The target is the Rap1a immunity protein domain-containing protein from Magnetovibrio blakemorei.

Target sequence: MMQLCKDEISYCLAFISGFREGVMLSVGVANNLKSEGDKFGEIVIGCPPVDVENGLLFMVWKKYMESHPEDLRKFPGITLSYALSEVFPCKTP

Starting nanobody binder (both chains are numbered sequentially): DVQLQASGGGSVQAGGSLRLSCVASQNDFSKYVLGWYRQVPGSQRERVALIYQDYVLYAGSVEGRFTISRDNAKNSIYLQMNNLKPEDSAVYYCRAIRRYSYWGQGTQVTVSS

In silico complex, binder last:
Amino acid sequence: MMQLCKDEISYCLAFISGFREGVMLSVGVANNLKSEGDKFGEIVIGCPPVDVENGLLFMVWKKYMESHPEDLRKFPGITLSYALSEVFPCKTP
Amino acid sequence: DVQLQASGGGSVQAGGSLRLSCVASQNDFSKYVLGWYRQVPGSQRERVALIYQDYVLYAGSVEGRFTISRDNAKNSIYLQMNNLKPEDSAVYYCRAIRRYSYWGQGTQVTVSS
């Protein structure tokens, strides 16, 4: 995945879009079955403002990866989740 | 809350330069994604430049002509705009993003041929 991002940034933007849509689908299904889908979404993607575009998320993700070489072997979805949760916490400190 | 105040807009001839400034009320911007956006009437705001820590991102239409920077001591971000074109005419907004998205008041840039 990350090798393809170096060759074509649009591929990584599409990955981010698919990741966000997959999380939103999972939240919706969880809410229909139980009332905890929103908490699941907060754990996975944090609380980025609704008007944040994918290009901004990619910038955040790229910086996270450069700052956390210990995470280089993890799946892309995991590192994206960590990056977004770090920058966009759901509770104000 | 973060309050942002943008300034530095004005009128300039094509090929000219302007420097926009945005001052924030909060003392530490190191954890925020900061940027400049612009909007022409009837369109959505479009991303012009972002800065996050030591990374910058520019829209393709402004790359090589605009430079985003920040001064942490003054709680400010800047947009140096060189070789301006009429299509750069817009209201320019600064933005600070973390848990919430905060927008400054716009500053008008008008580029005449």

All structures and effects on binding described here come from computational prediction, not from experiment.

## Design 1: R99F

Adding R99F to the binder is expected to make binding tighter. In CDR3, R99 lies against target C90 and hydrogen-bonds to its backbone. F99 gives up that bond but covers target P89, C90 and K91, suggesting that this loop suits a flat, nonpolar ring. Other contacts shift too: binder I97, for example, moves from target L56 to V52. This design becomes the parent.

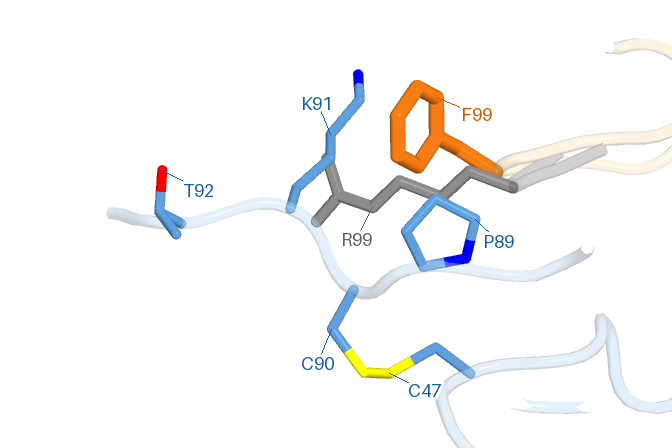
R99F beside target P89, C90 and K91, with the old side chain gray, the new one orange and target residues blue. Throughout, dashed lines are the polar contacts of just the one model drawn; the text goes by what most predictions agree on, which may be fewer bonds.

## Design 2: L50W, R95Y, F99M

Consider L50W, R95Y and F99M, which together greatly worsen predicted binding. In the parent, L50 in CDR2 rests on target L56 and M59, while R95 in CDR3 forms salt bridges with target D51 and E53 and hydrogen-bonds to the D51 backbone. Tyrosine cannot supply that charge, and methionine removes the ring at 99. No reliable complex emerges, so the new contacts are unknown. The parent stays.

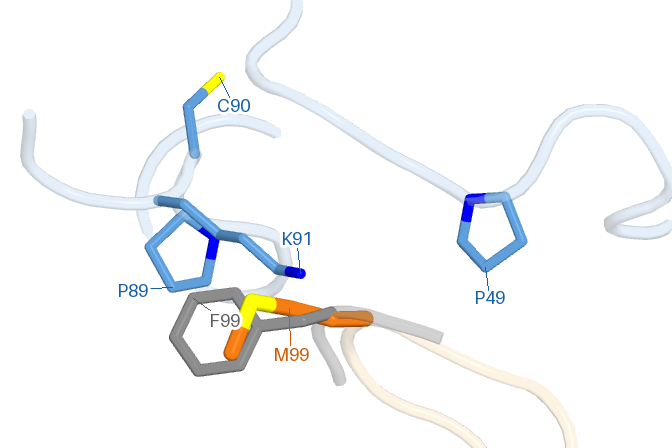
F99M near target P89, C90 and K91.

## Design 3: V33Y, Y100M, S101L

All told, the V33Y, Y100M, S101L variant is predicted to bind much more weakly. V33 in CDR1 touches target L56, where tyrosine may be too bulky. In CDR3, Y100 only grazes target P49 and K91, but S101 makes a hydrogen bond to target D51 that a leucine side chain cannot. The variant's position is uncertain, and the parent is kept.

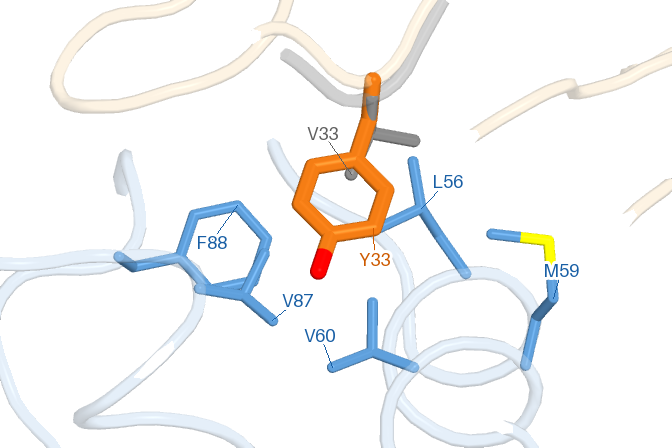
V33Y overlaid on the parent's pose, near target L56, V87 and F88.

## Design 4: R95N

For R95N, the prediction flags a large loss of affinity. This mutation tests position 95 by itself. Asparagine is polar, but it is short and neutral, so it cannot reproduce arginine's salt bridges to target D51 and E53. The binder no longer settles into a dependable pose, which suggests that R95 anchors it. The mutation is dropped.

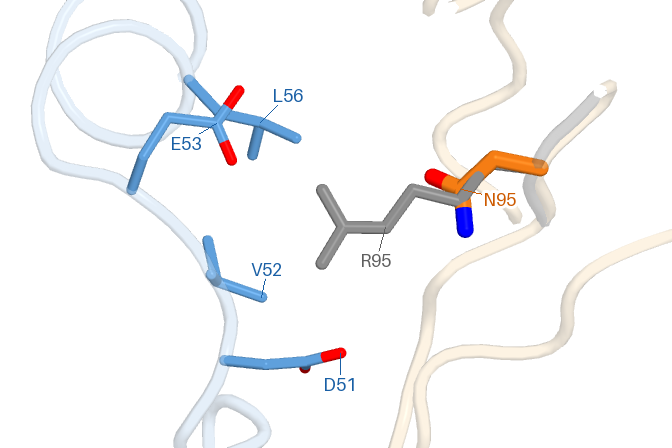
R95N overlaid on the parent's pose, beside target D51 and E53.

## Design 5: L50R, R95L, I97T

Introducing L50R, R95L and I97T is expected to make binding far weaker. The mutations put a charge beside nonpolar target L56 and M59, remove the charge facing target D51 and E53, and make the CDR3 contact with target P49, V52 and F88 more polar. Each is a plausible mismatch, but without a trustworthy structure they cannot be told apart. None is retained.

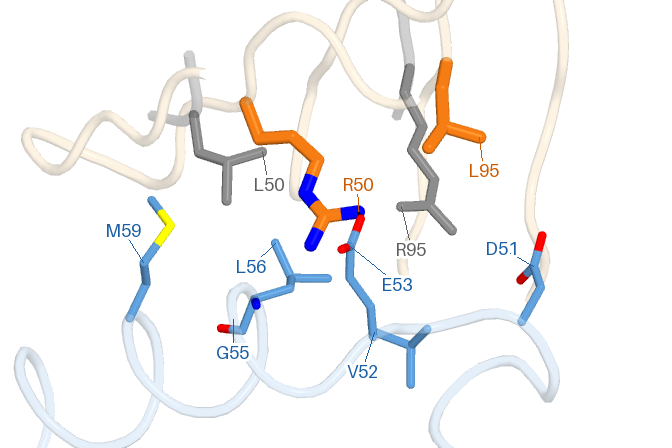
L50R and R95L near target D51, E53, L56 and M59.

## Design 6: Y55Q, R95Y, S101V

Take Y55Q, R95Y and S101V, which jointly cause a steep fall in predicted binding. Y55 in CDR2 lies along target M59, K62 and K63. The other two mutations remove the charge and the hydroxyl that engage target D51. The model cannot place this variant with confidence, and since losing R95 could suffice, little is learned about position 55. The parent stands.

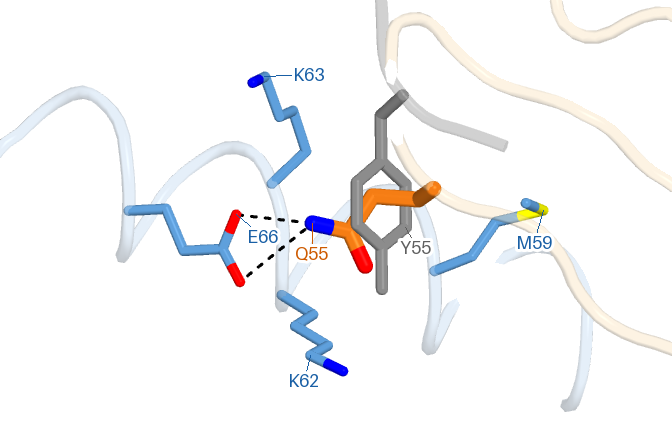
Y55Q near target M59, K62 and K63.

## Design 7: L57Q, R95K, F99Y

Overall, the L57Q, R95K, F99Y variant is predicted to bind more weakly, and its pose is unresolved. Glutamine replaces a nonpolar CDR2 contact with target M59, and tyrosine adds a hydroxyl to the ring on target P89, C90 and K91. Lysine keeps the charge at 95 but lacks arginine's broad guanidinium group, which may be needed to span target D51 and E53. The parent is unchanged.

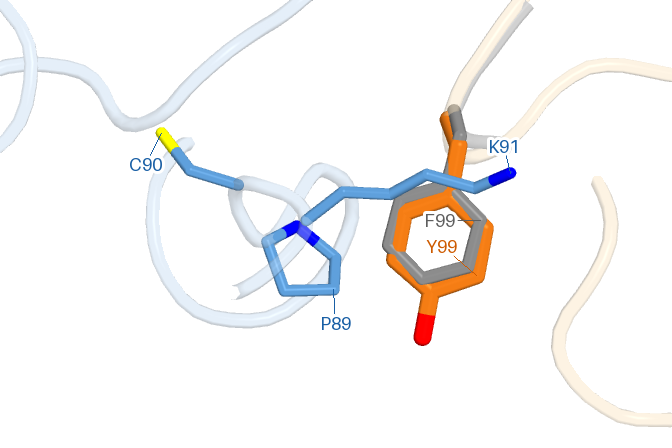
F99Y beside target P89, C90 and K91.

## Design 8: V33I, V56T, L57T

For V33I, V56T and L57T together, the prediction points to a gain in affinity. I33 keeps valine's contact with target L56 and also reaches V87 and F88, so its extra methyl group may fill the nonpolar patch better. In CDR2, position 56 has no lasting contact before or after, and T57 still touches target M59. Binder Q53 gains a hydrogen bond to target K63, while I97 leaves target F88. No mutation can be credited alone, and all three enter the new parent.

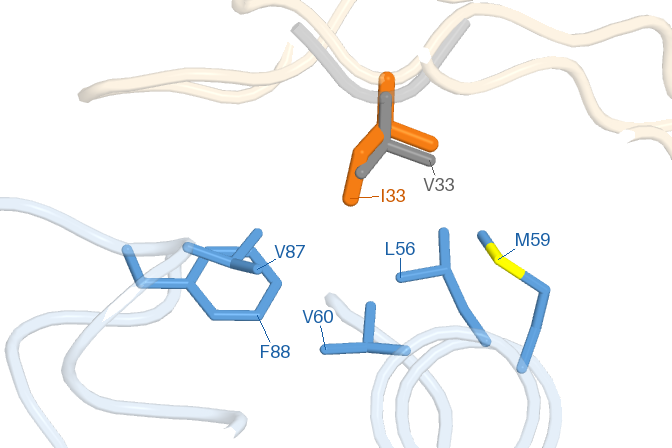
V33I among target L56, V87 and F88.

## Design 9: Q53G, R95E, I97L, Y100F

Adding Q53G, R95E, I97L and Y100F is expected to weaken binding greatly. Glutamate at 95 would face the like charges of target D51 and E53. Glycine and phenylalanine remove the groups with which the parent's Q53 and Y100 hydrogen-bond to target K63 and K91, and leucine reshapes the contact with target P49 and V52. No credible arrangement is found, and the design is set aside.

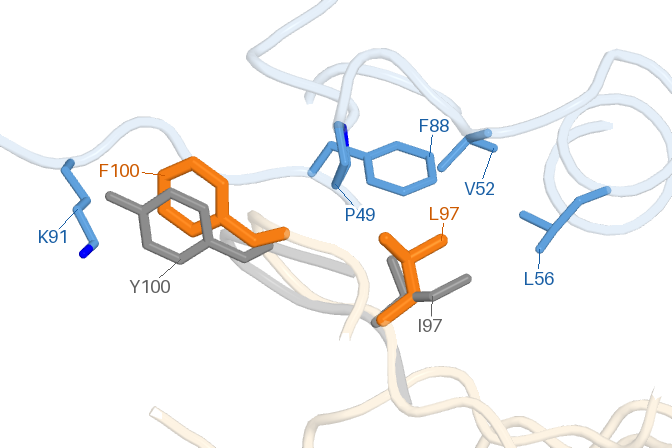
I97L and Y100F overlaid on the parent's pose, near target P49, V52 and K91.

## Design 10: T57G, R95K, Y100R, S101G

Consider T57G, R95K, Y100R and S101G, which lower predicted binding sharply. The glycines delete side chains that meet target M59 and D51, and R100 would bring a positive charge close to target K91. As in design 7, the complex is poorly defined despite lysine's charge at 95, although accompanying mutations cloud both tests. The parent remains.

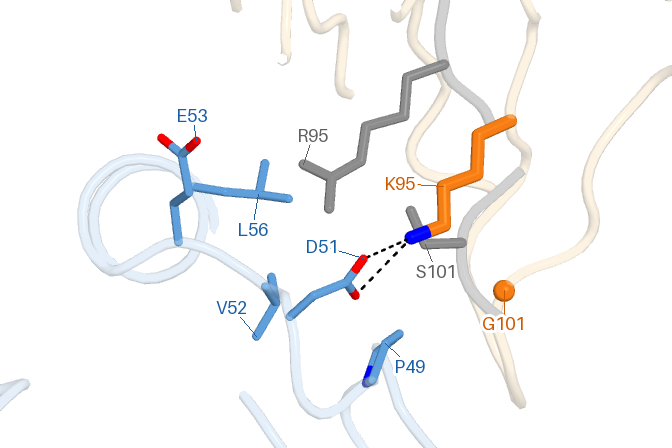
R95K and S101G near target P49, D51 and E53.

## Design 11: I33L, I97V, F99L, S101K

Taken as a whole, the I33L, I97V, F99L, S101K variant is predicted to bind far more weakly. The first three mutations stay hydrophobic but alter the shapes resting on target L56, V87 and F88, on P49 and V52, and on P89 to K91, respectively. Lysine replaces the small serine bonded to target D51. R95 is intact, yet the pose is unreliable, so that arginine is apparently not sufficient. Nothing is carried forward.

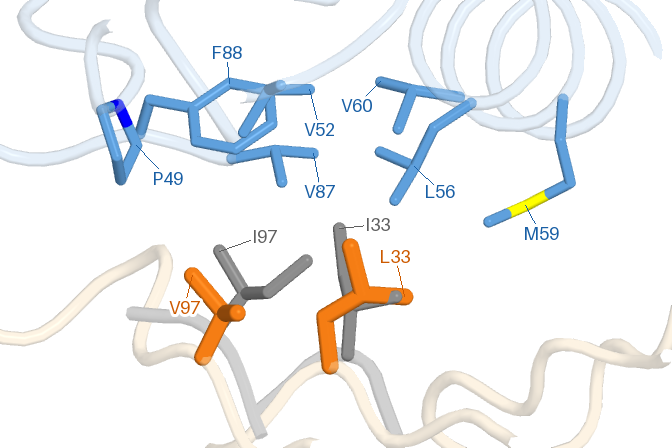
I33L and I97V overlaid on the parent's pose, near target P49, V52, V87 and F88.

## Design 12: R95S

With R95S, the model signals a large drop in affinity and finds no convincing complex. Serine can donate a hydrogen bond, but it has neither the reach nor the charge to pair with target D51 and E53 as arginine does. This agrees with R95N, and the parent keeps R95.

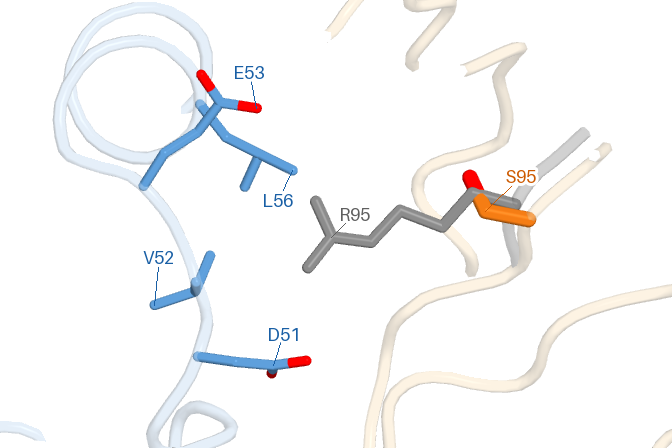
R95S near target D51, V52 and E53.

## Design 13: I97F

Introducing I97F is expected to make binding much weaker. The parent's I97 nestles against target P49 and V52. Phenylalanine is also hydrophobic, yet it leaves the binder without a well-defined position. The likely inference is that this site depends on shape and accommodates a compact, branched side chain better than a rigid ring. I97 is retained.

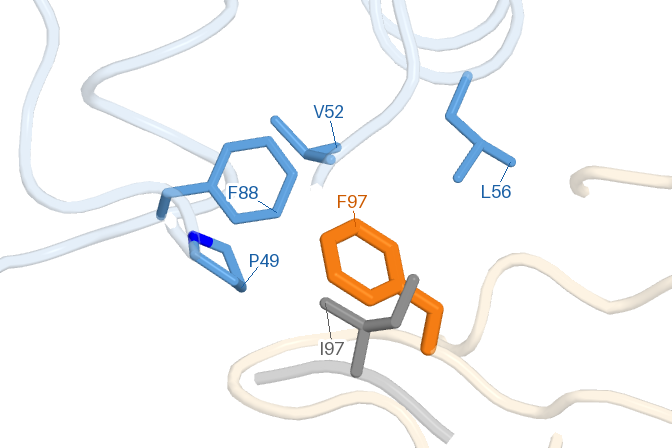
I97F near target P49, V52, L56 and F88.

## Design 14: F29L

Take F29L, which leaves predicted binding about the same. Neither side chain at this CDR1 position makes a persistent contact with the target. Binder Y52 and Q53 lose their contacts with target K63, including the Q53 hydrogen bond, so these may contribute little. The mutation is not adopted.

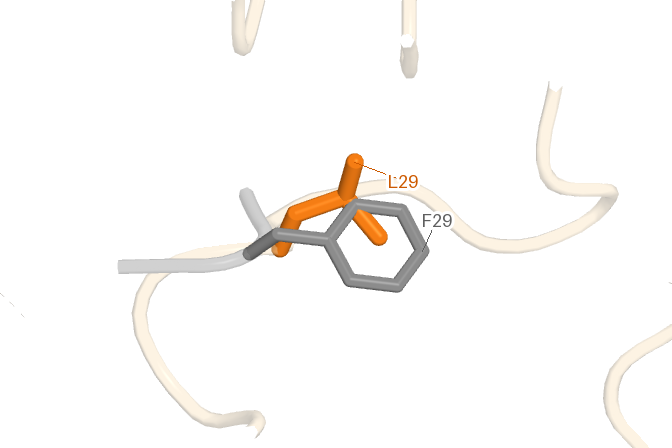
F29L, with no target residue close enough to be drawn.

## Design 15: T57I, R95Y, Y100R, S101Q

All told, the T57I, R95Y, Y100R, S101Q variant has far weaker predicted binding. Isoleucine could suit target M59, but the CDR3 mutations remove the salt bridges to target D51 and E53, set arginine near target K91 and lengthen the side chain bonded to D51. The modelled placement is too uncertain to show new contacts, and the parent is kept.

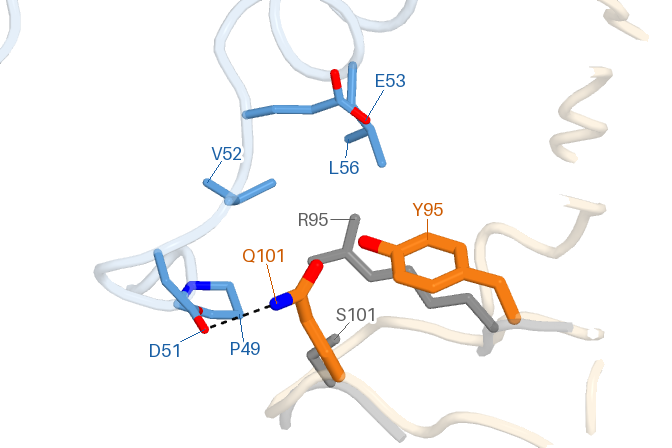
R95Y and S101Q near target P49, D51 and E53.

## Design 16: F29L, S30D, Y52W, Y55A

For F29L, S30D, Y52W and Y55A, the prediction indicates higher affinity. Positions 29 and 30 in CDR1 form no sustained contact with the target. In CDR2, Y52 touches target K63 and V87, whereas W52 lies on V60 and K63. A55 keeps tyrosine's contact with K63 but gives up M59. Meanwhile binder R47 gains target L56, I33 loses it, and Q53 leaves target K63.

The larger ring may fit the target helix better with a small neighbor at 55, though neither mutation is tested alone. All four pass into the new parent.

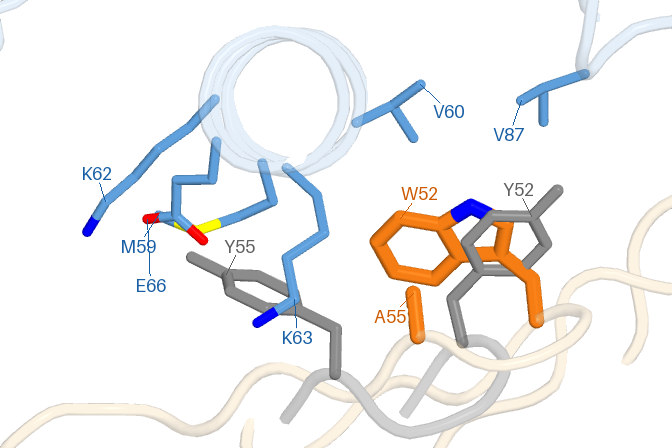
Y52W and Y55A beside target M59, V60, K63 and V87.

## Design 17: W52V, A55Y, F99W, S101K

Adding W52V, A55Y, F99W and S101K is expected to weaken binding substantially. Valine removes the broad ring on target V60 and K63, while tyrosine restores bulk next to it. Tryptophan enlarges the residue on target P89 to K91, and lysine again displaces the serine bonded to target D51. With no secure pose, the cause is unresolved. The parent stays.

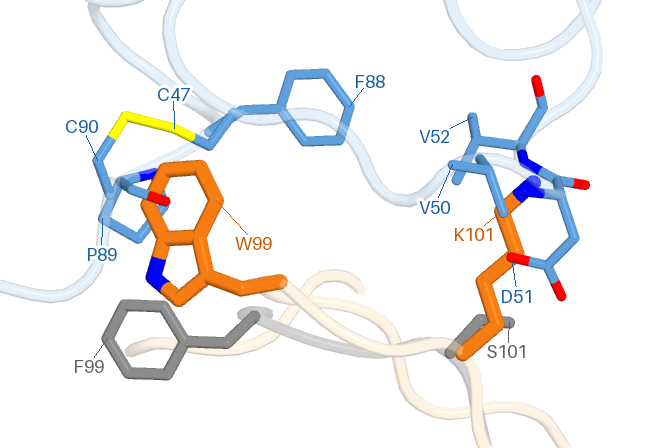
F99W and S101K overlaid on the parent's pose, near target D51, P89 and C90.

## Design 18: I97R

Consider I97R, which greatly reduces predicted binding and yields no dependable structure. Although acidic target residues are nearby, I97 itself touches the nonpolar P49 and V52. A long, charged side chain probably fits poorly there. Together with I97F, this suggests that both shape and hydrophobicity matter. The mutation is discarded.

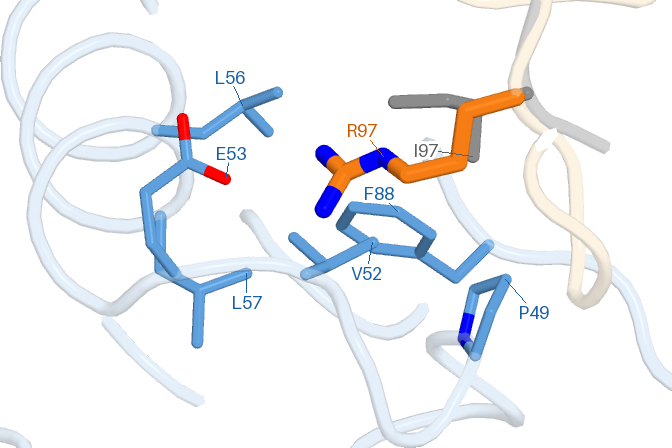
I97R overlaid on the parent's pose, near target P49, V52 and E53.

## Design 19: I33V, W52Y, A55Y, Y100D

Overall, the I33V, W52Y, A55Y, Y100D variant is predicted to bind much more weakly. The first three mutations restore starting residues. V33 trades target V87 and F88 for L56, and Y52 trades target V60 for V87. Y55 spreads over target M59, K62, K63 and E66, with a hydrogen bond to K62.

D100, despite its negative charge, loses tyrosine's packing and hydrogen bond with target K91 and only brushes P49. Binder F99 also loses target C90. These losses may outweigh the wider contact at 55, but their shares are unknown. The parent is retained.

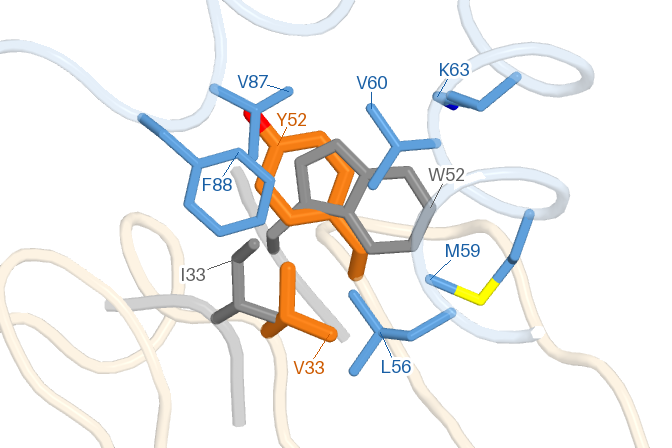
I33V and W52Y near target L56, V60, K63, V87 and F88.

## What the target wants from a binder

The best design is design 16, which carries F29L, S30D, V33I, Y52W, Y55A, V56T, L57T and R99F. It is predicted to bind far better than the starting nanobody, with moderate confidence in its interface.

Final sequence: DVQLQASGGGSVQAGGSLRLSCVASQNDLDKYILGWYRQVPGSQRERVALIWQDATTYAGSVEGRFTISRDNAKNSIYLQMNNLKPEDSAVYYCRAIRFYSYWGQGTQVTVSS

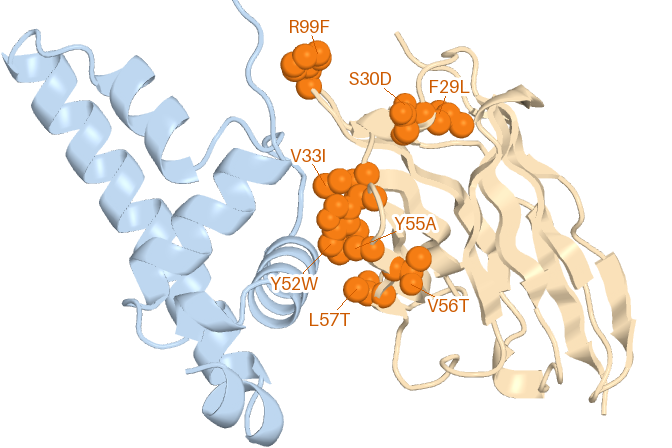
The final complex, with the target pale blue, the binder pale orange and side chains that differ from the start as orange spheres.

At the target's acidic loop, the predictions favor arginine at binder position 95, paired with D51 and E53. Binder S101 hydrogen-bonds to target D51, while framework Y37 and R47, which were never varied, engage target E53. Alongside these, the predictions favor isoleucine at 97 against target P49 and V52, and phenylalanine at 99 across target P89, C90 and K91. The choices at 95, 97 and 99 have the firmest support, because single mutations test them.

Less directly, the predictions favor isoleucine at 33 against target V87 and F88, and tyrosine at 100 against target K91. Along the target helix, the preferred combination has L50 on target L56, W52 on V60 and K63, a small A55 on K63, and T57 on M59, with the backbone of binder T56 hydrogen-bonded to target K63.

The predictions argue against replacing R95 and against putting an aromatic ring or a positive charge at 97. Every design that changes L50, Y100 or S101 also fares poorly, though always alongside other mutations. What the modelled interface appears to reward is a preserved charged anchor surrounded by closely fitting nonpolar side chains.